# Engineering an antibody Fv against Streptomyces DsbA

The target was the disulfide bond formation protein DsbA from Streptomyces.

Target sequence: MSDTDPLPTVRPVLDVWCELQCPDCHQALDDLRALRARYGDRLEIRLRHFPLEKHKHAYAAAQAAEEAAEQGQAWPYVEAVLARTGELAERGEKLLVEVAGELGLDAEEVDTALIDGRHMLIVDADQAEGKAMGVTGTPTYVIDGVRLDGGKSQEGLRERVEEIADRLLAG

Starting Fv, numbered sequentially along each chain: VH: QVQLVQSGAEVKKPGASVKVSCKASGYKFTRHLIHWVRQAPGQRPEWMGWIYPKNGVTKYSQKFQDRVNLTRDTSASTVFMELINLRFEDTAIYYCIRMGRDSPWGQGTLVTVSS VL: EIVLTQSPLSLPVTLGQPASISCRSSQDLDTGGSLNLLNWFQQRPGQSPRRLIYKVSERSSGVPDRFSGSGSGTDFTLRISRVEAEDIGVYYCMQSAQPPRTFGQGTRLEIK

A model of the two together, with the target as the first chain:
Amino acid sequence: MSDTDPLPTVRPVLDVWCELQCPDCHQALDDLRALRARYGDRLEIRLRHFPLEKHKHAYAAAQAAEEAAEQGQAWPYVEAVLARTGELAERGEKLLVEVAGELGLDAEEVDTALIDGRHMLIVDADQAEGKAMGVTGTPTYVIDGVRLDGGKSQEGLRERVEEIADRLLAG
Amino acid sequence: QVQLVQSGAEVKKPGASVKVSCKASGYKFTRHLIHWVRQAPGQRPEWMGWIYPKNGVTKYSQKFQDRVNLTRDTSASTVFMELINLRFEDTAIYYCIRMGRDSPWGQGTLVTVSS
Amino acid sequence: EIVLTQSPLSLPVTLGQPASISCRSSQDLDTGGSLNLLNWFQQRPGQSPRRLIYKVSERSSGVPDRFSGSGSGTDFTLRISRVEAEDIGVYYCMQSAQPPRTFGQGTRLEIK
Repeated sequence: MSDTDPLPTVRPVLDVWCELQCPDCHQALDDLRALRARYGDRLEIRLRHFPLEKHKHAYAAAQAAEEAAEQGQAWPYVEAVLARTGELAERGEKLLVEVAGELGLDAEEVDTALIDGRHMLIVDADQAEGKAMGVTGTPTYVIDGVRLDGGKSQEGLRERVEEIADRLLAG
Repeated sequence: QVQLVQSGAEVKKPGASVKVSCKASGYKFTRHLIHWVRQAPGQRPEWMGWIYPKNGVTKYSQKFQDRVNLTRDTSASTVFMELINLRFEDTAIYYCIRMGRDSPWGQGTLVTVSS
Repeated sequence: EIVLTQSPLSLPVTLGQPASISCRSSQDLDTGGSLNLLNWFQQRPGQSPRRLIYKVSERSSGVPDRFSGSGSGTDFTLRISRVEAEDIGVYYCMQSAQPPRTFGQGTRLEIK
């Protein structure tokens, strides 16, 4: 009789380093939706905050996204804001609160969270970890310790993620 | 109508500890951070840290992180600031602040450290 | 950590005249990743401080429109267009753009 305890199940984790004023992160949403459709719960997709200093409202948007996560709607909020990066650049925190209201969130709580600093620790910790992992721009994908970015293009990034995820799920 | 009511003044010896309470009313206790700030005589205010009453998460100033502990009792709408190993320079008025756009402060609690 | 320097530290004014208080930051608050989170607090005699201004120029609820804030980068100003008797007290700037949060020394506003 072989000793064949099942191997520990390792659920692959895809870290997506992004920020909500970045148009390239908006373009990445189609690939993220495709990955969710293909893998479902077998692939964990995590948003990791990496606000770029050149984008004045990215830090506030990261804080608002954390508040939306506290209210149970992290990804709907992220997707809604990413669809409006140009408007975010012009309107800043007013848009962040407005989007919260449009999604039925407690927009007053989001507005409060933008000023009281409750989410600064989480955003700062993500940014520091991203820098330590060599992240310099957004979007950047990390899966199984492999850092993937498309340089000037996202072409082929989803397929590379799928290749790694399939290998991990096979064992 | 927002009120932050702090516990009364305290006199302590060096090496002792103090625990100051801050009872909140007139708003949703879990919606806002409570920050703690102290002001020694003739000095600028000094930020000590904050607590998020919803989940108890804290952030401390590096200066105080080894000596301060912030806690809350959500059923009593109360936060607590404990400062240990008191020194003479810890003599100050300690304030809790409900942080938000209007940011009301508590009335302050004088802590005097003397031998 | 960011040092805020207020000027003047003592400000005697005549009732009905304007007053200005300066707050200079040791670092550019625009480059910390957060928006300019420069705040002004007022402490009337015998009372707890309260916030007057947040985000450089936004008045808190109930603050008269004779109070205004302005500035960017390293230089910020609180203006009172016409000083009234209830404006006596100490005024502090505070930054929340970068940890740790820090305060200015305070400016004591007095009536001549």

All structures and binding changes described here were predicted by computer rather than measured in the laboratory.

## The CDR1 loops and their neighbours

The first variant combined heavy-chain Arg31Lys with light-chain Gly32Lys and Tyr54Phe. All told, it was predicted to bind more strongly than the starting design. Heavy-chain Arg31 had formed salt bridges with target Asp106, Glu108 and Glu109, of which lysine kept only the first. Light-chain Lys32, replacing an unengaged glycine, packed against target Tyr59 and Met120 and paired with Asp124, while Phe54 preserved the contact with target Ile115. The added reach of Lys32 plausibly helped, although no mutation was isolated. This variant became the current lead.

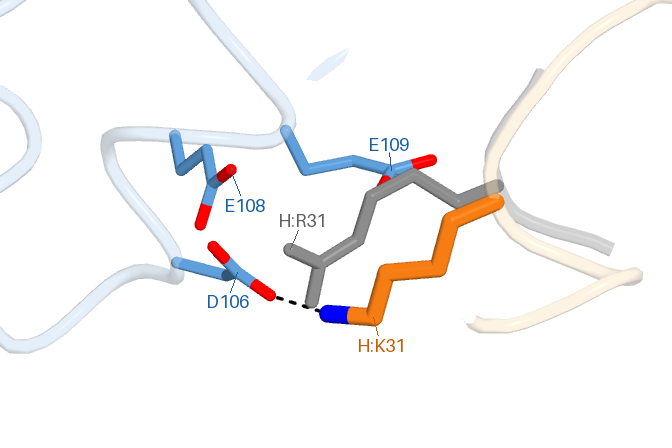
Heavy-chain Arg31Lys is shown beside target Asp106, Glu108 and Glu109, with the old side chain gray, the new one orange and target residues blue. In every panel, a dashed line is a polar contact in that particular model; the text follows the consensus of the predictions, so the two can differ.

Heavy-chain Tyr52Phe with light-chain Gly33Leu and Leu35Val was compared with the current lead, and its predicted binding was worse. Without the hydroxyl, heavy-chain Phe52 lost the hydrogen bond and most of the packing with target Arg118. Light-chain Leu33 reached target Tyr59, and Val35 only grazed target Ala60 and Glu93. The loss could not be assigned to one mutation, and none was kept.

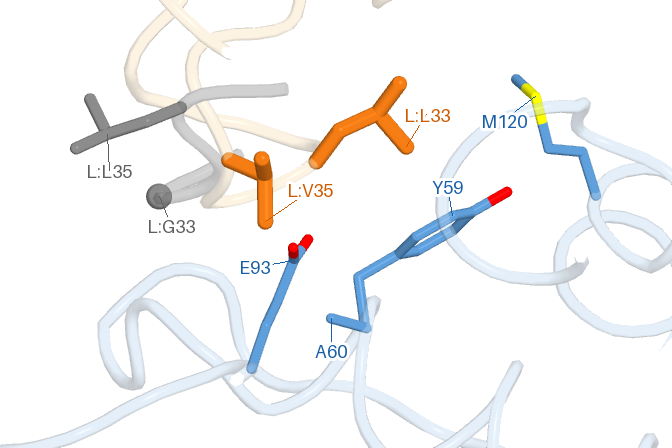
Light-chain Gly33Leu and Leu35Val appear near target Tyr59, Ala60, Glu93 and Met120, with the old binder laid onto the new pose.

Heavy-chain Lys59Arg with light-chain Phe54Tyr and Ala97Pro, set against the current lead, gave a tie in predicted binding. Arg59 lost the lysine's packing on target Leu121, Tyr54 loosened the contact with target Ile115, and Pro97, like alanine, only brushed target Met120. New packing between heavy-chain Trp50 and target Arg118 may have compensated. The lead was unchanged.

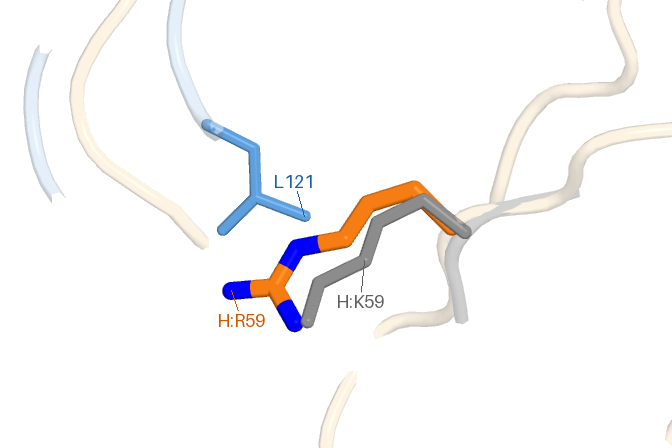
Heavy-chain Lys59Arg is shown with target Leu121.

## Around target Leu114 to Arg118

Relative to the current lead, heavy-chain Met99Glu made the predicted interaction far stronger. Both side chains packed against target Asp116 from CDR-H3, and the only contact gained lay elsewhere, between light-chain Leu35 and target Leu114. These contacts did not explain so large a gain, particularly as neighbouring carboxylates usually repel. Glu99 was carried forward.

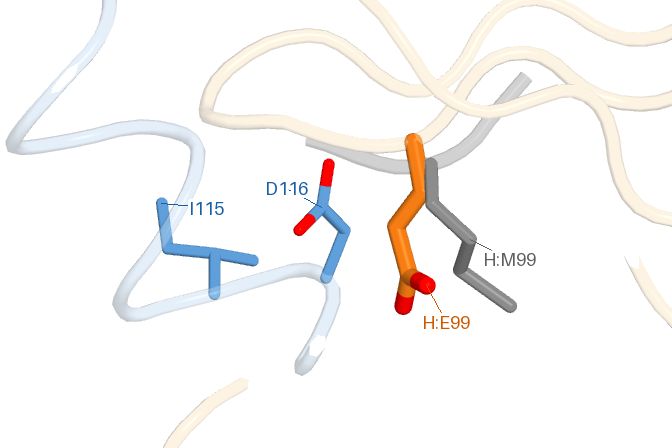
Heavy-chain Met99Glu is shown beside target Ile115 and Asp116.

With light-chain Leu35Ala in place, predicted binding was about the same as for the current lead. Leucine had rested against target Tyr59, Ala60 and Leu114, whereas the short alanine made no lasting contact. That packing therefore appeared dispensable, although the lead retained leucine.

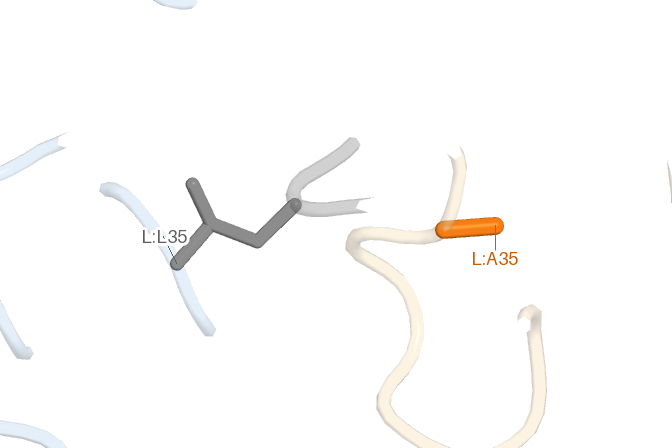
Light-chain Leu35Ala is shown with the old binder laid onto the new pose and no target residue close enough to draw.

Taken together, heavy-chain Pro53Ala and Glu99Met with light-chain Lys32Tyr were predicted to weaken binding greatly. Heavy-chain position 53 stayed clear of the target, and Met99 still lay against target Asp116. Light-chain Tyr32 kept target Tyr59 but exchanged Met120 packing for a hydrogen bond to Gln127, while light-chain Phe54 lost target Ile115. Undoing the favourable Met99Glu mutation was the likeliest cause, and the variant was discarded.

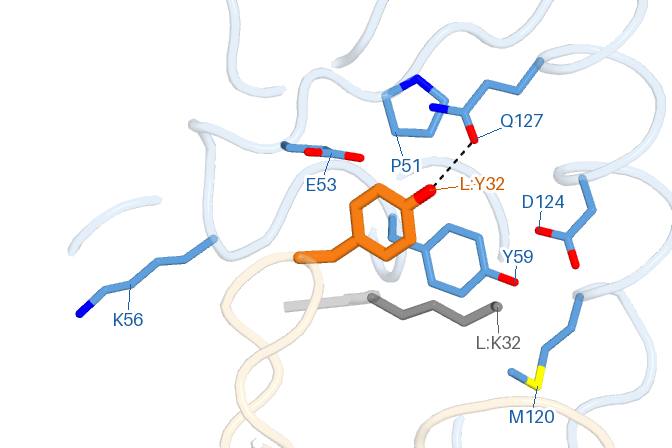
Light-chain Lys32Tyr is shown among target residues including Tyr59, Met120, Asp124 and Gln127.

Heavy-chain Lys31Asp and Gly100Tyr with light-chain Lys32Ile were assessed against the current lead, and computed binding was far worse. The variant could not be placed reliably on the target, so its contacts were unknown. Aspartate might have been repelled by target Asp106 and Glu109, which heavy-chain Lys31 had engaged, and tyrosine might have crowded target Thr112 and Ile115, which Gly100 had skimmed. The lead stood.

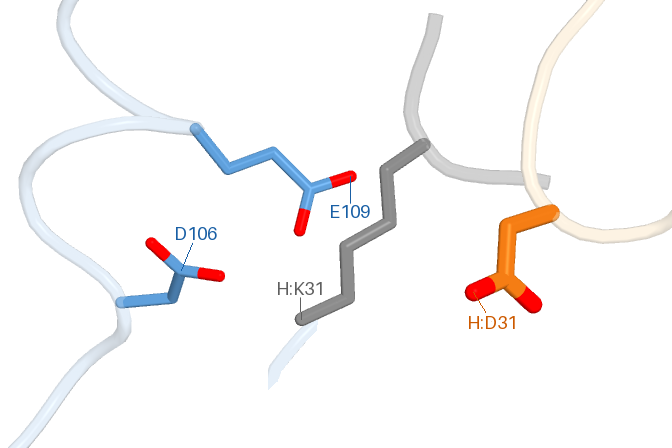
Heavy-chain Lys31Asp appears near target Asp106 and Glu109, with the variant laid onto the earlier design's pose.

Between heavy-chain Leu33Lys and the current lead, the predicted advantage went to the lead by a wide margin. Lysine kept leucine's packing against target Asp116 and Arg118 and even added a hydrogen bond to the Asp116 backbone. Elsewhere, light-chain Leu35 gained target Glu93 and light-chain Lys32 lost target Met120. Confining a positive charge beside Arg118 probably cost more than the hydrogen bond returned.

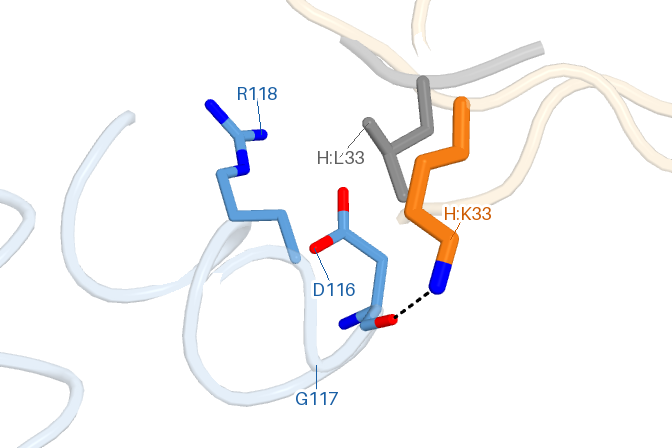
Heavy-chain Leu33Lys is shown with target Asp116, Gly117 and Arg118.

Relative to the current lead, heavy-chain Tyr52Ile made the modelled interaction neither stronger nor weaker. Tyrosine had packed against and hydrogen-bonded to target Arg118, which isoleucine scarcely reached. This suggested that the lost hydrogen bond had not been the main fault of the earlier variant containing Tyr52Phe. Tyrosine stayed.

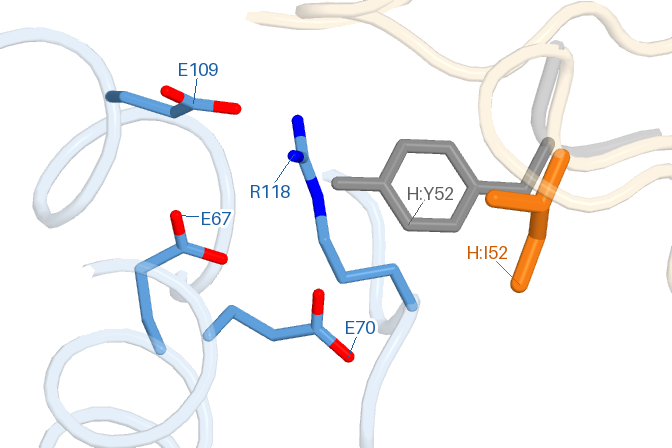
Heavy-chain Tyr52Ile is shown with target Glu67, Glu70, Glu109 and Arg118.

## CDR-L1 and the charged edges of the site

With light-chain Lys32Gly, Leu35Phe and Phe54Tyr in place, predicted binding was far weaker than for the current lead. No dependable model of the complex emerged. Removing the lysine's contacts with target Tyr59 and Met120, or forcing a ring into the leucine's place by target Ala60 and Leu114, could have been responsible. All three mutations were dropped.

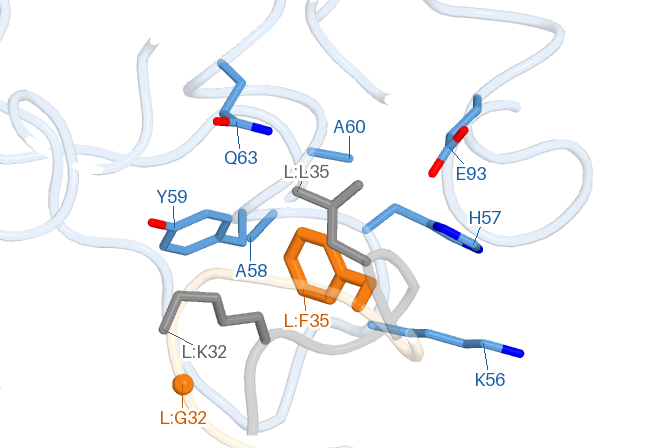
Light-chain Leu35Phe and Lys32Gly appear near target Lys56, Tyr59, Ala60 and Glu93, with the variant laid onto the earlier design's pose.

The light-chain Gly33Ile variant was expected, all told, to bind more weakly than the current lead. Glycine had lightly touched target Lys56; isoleucine found no stable partner, and neighbouring Lys32 lost its packing on target Met120. Together with the earlier variant containing Gly33Leu, this suggested that the loop benefited from glycine's small size or backbone freedom.

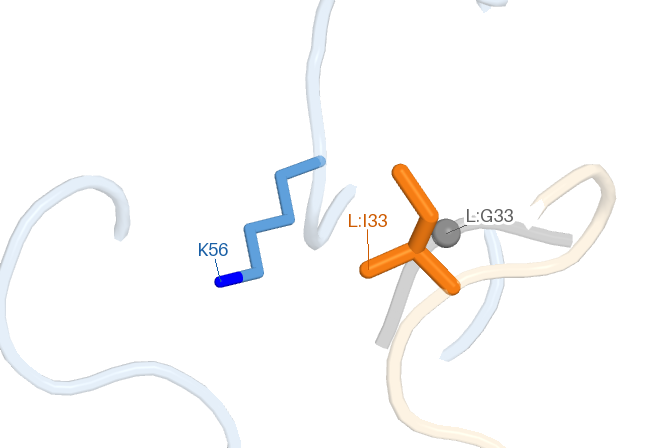
Light-chain Gly33Ile is shown beside target Lys56.

Light-chain Ser34Glu was weighed against the current lead, and its predicted binding was equivalent. Serine had only glanced off target Lys56, His57 and Glu93, whereas glutamate gained packing, a salt bridge and a backbone hydrogen bond with Lys56. Surface ion pairs often barely repay the cost of displacing water, which may have applied here. The mutation was not adopted.

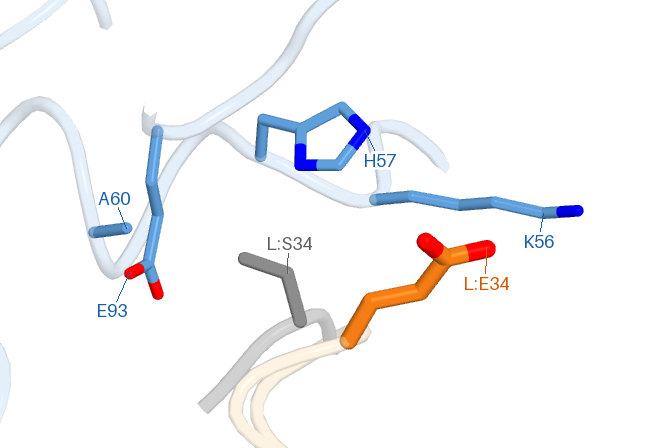
Light-chain Ser34Glu is shown with target Lys56, His57, Ala60 and Glu93.

Heavy-chain Lys31Arg and Glu99Met with light-chain Lys32Gly, matched against the current lead, left the lead with a large predicted advantage. Arg31 recovered salt bridges to target Glu108 and Glu109, and Met99 still met target Asp116. However, Gly32 gave up packing on target Tyr59 and Met120, and light-chain Phe54 lost target Ile115. The extra salt bridges apparently could not offset the removal of Glu99 and Lys32.

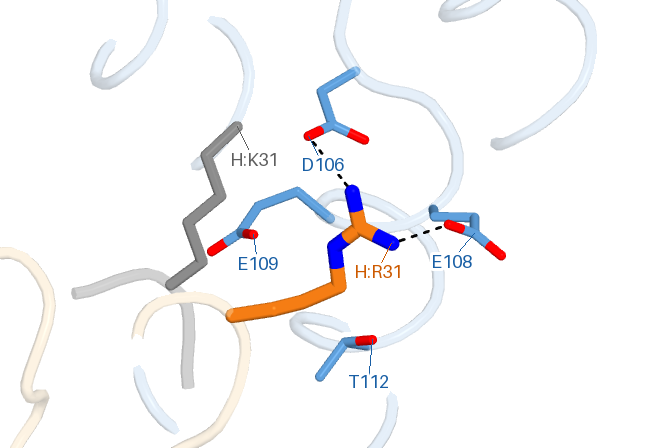
Heavy-chain Lys31Arg is shown with target Asp106, Glu108, Glu109 and Thr112.

Relative to the current lead, light-chain Thr31Lys, Leu35Ile and Pro100Glu made the predicted interaction stronger. Where threonine had been unengaged, Lys31 formed a salt bridge with target Glu53. Ile35 kept target Ala60 and Leu114 and traded Tyr59 for Glu93, while position 100 remained out of contact. Heavy-chain Tyr52 also gained a hydrogen bond to target Glu70. The new ion pair was a plausible contributor, though untested alone, and all three mutations entered the lead.

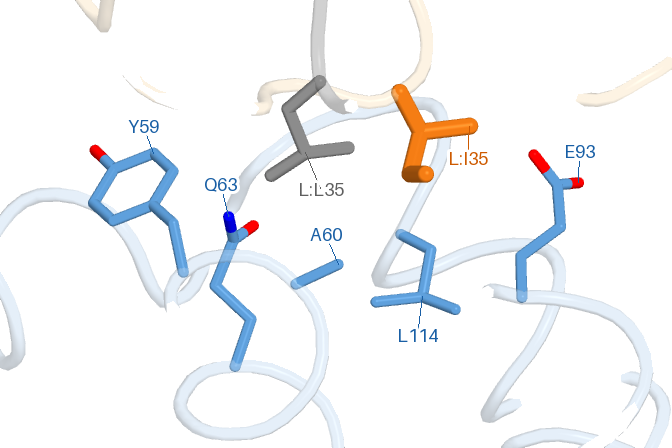
Light-chain Leu35Ile is shown among target Tyr59, Ala60, Gln63, Glu93 and Leu114.

With light-chain Ser34Thr, Lys55Arg and Ala97Val in place, computed binding was weaker than for the current lead. Thr34 settled against target Tyr59, and Val97 remained marginal to target Met120. Arg55 kept the salt bridge to target Glu93, added another to Asp111 and packed on Ile115. Meanwhile, light-chain Ile35 lost target Ala60 and Leu114, and light-chain Asn36 lost target Ile115, so the new contacts may have displaced more useful ones. The variant was set aside.

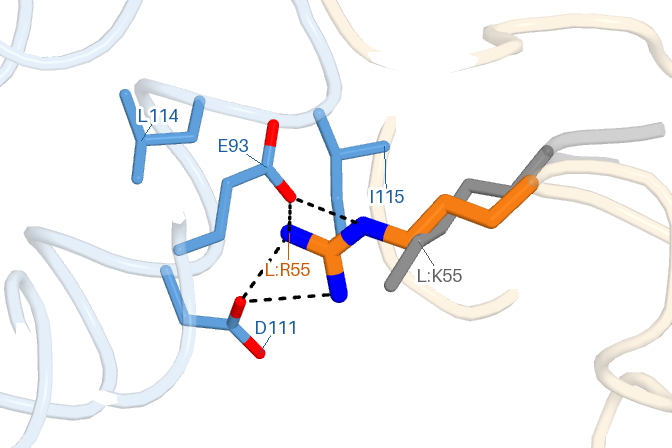
Light-chain Lys55Arg is shown with target Glu93, Asp111, Leu114 and Ile115.

## The whole interface

The best design carried heavy-chain Arg31Lys and Met99Glu with light-chain Thr31Lys, Gly32Lys, Leu35Ile, Tyr54Phe and Pro100Glu. It was predicted to bind far better than the starting design, and its interface was modelled with confidence.

Final sequence: VH: QVQLVQSGAEVKKPGASVKVSCKASGYKFTKHLIHWVRQAPGQRPEWMGWIYPKNGVTKYSQKFQDRVNLTRDTSASTVFMELINLRFEDTAIYYCIREGRDSPWGQGTLVTVSS VL: EIVLTQSPLSLPVTLGQPASISCRSSQDLDKKGSINLLNWFQQRPGQSPRRLIFKVSERSSGVPDRFSGSGSGTDFTLRISRVEAEDIGVYYCMQSAQPERTFGQGTRLEIK

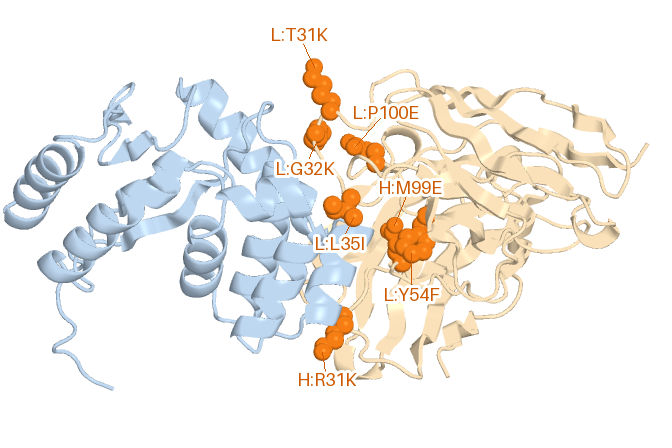
The final complex is shown with the target pale blue, the binder pale orange and side chains that differ from the start as orange spheres.

The predictions favoured a binder centred on target Ile115, Asp116 and Arg118. The clearest preferences there were glutamate over methionine at heavy-chain position 99 and nonpolar leucine over lysine at heavy-chain position 33. Light-chain Phe54 covered Ile115, while Arg101 of each chain, never varied, held target Asp111 (heavy-chain) or the Asp116 backbone (light-chain).

Around this centre, the favoured designs presented lysines to acidic residues: heavy-chain Lys31 to target Asp106 and Glu109, and light-chain Lys31, Lys32 and Lys55 to target Glu53, Asp124 and Glu93, respectively. Heavy-chain position 52 tolerated isoleucine, and light-chain position 35 tolerated alanine. The predictions argued against bulk at light-chain Gly33 and, from combined mutations only, against an acid at heavy-chain position 31, rings at heavy-chain position 100 or light-chain position 35, and the loss of light-chain Lys32. An added salt bridge or hydrogen bond did not by itself ensure stronger predicted binding.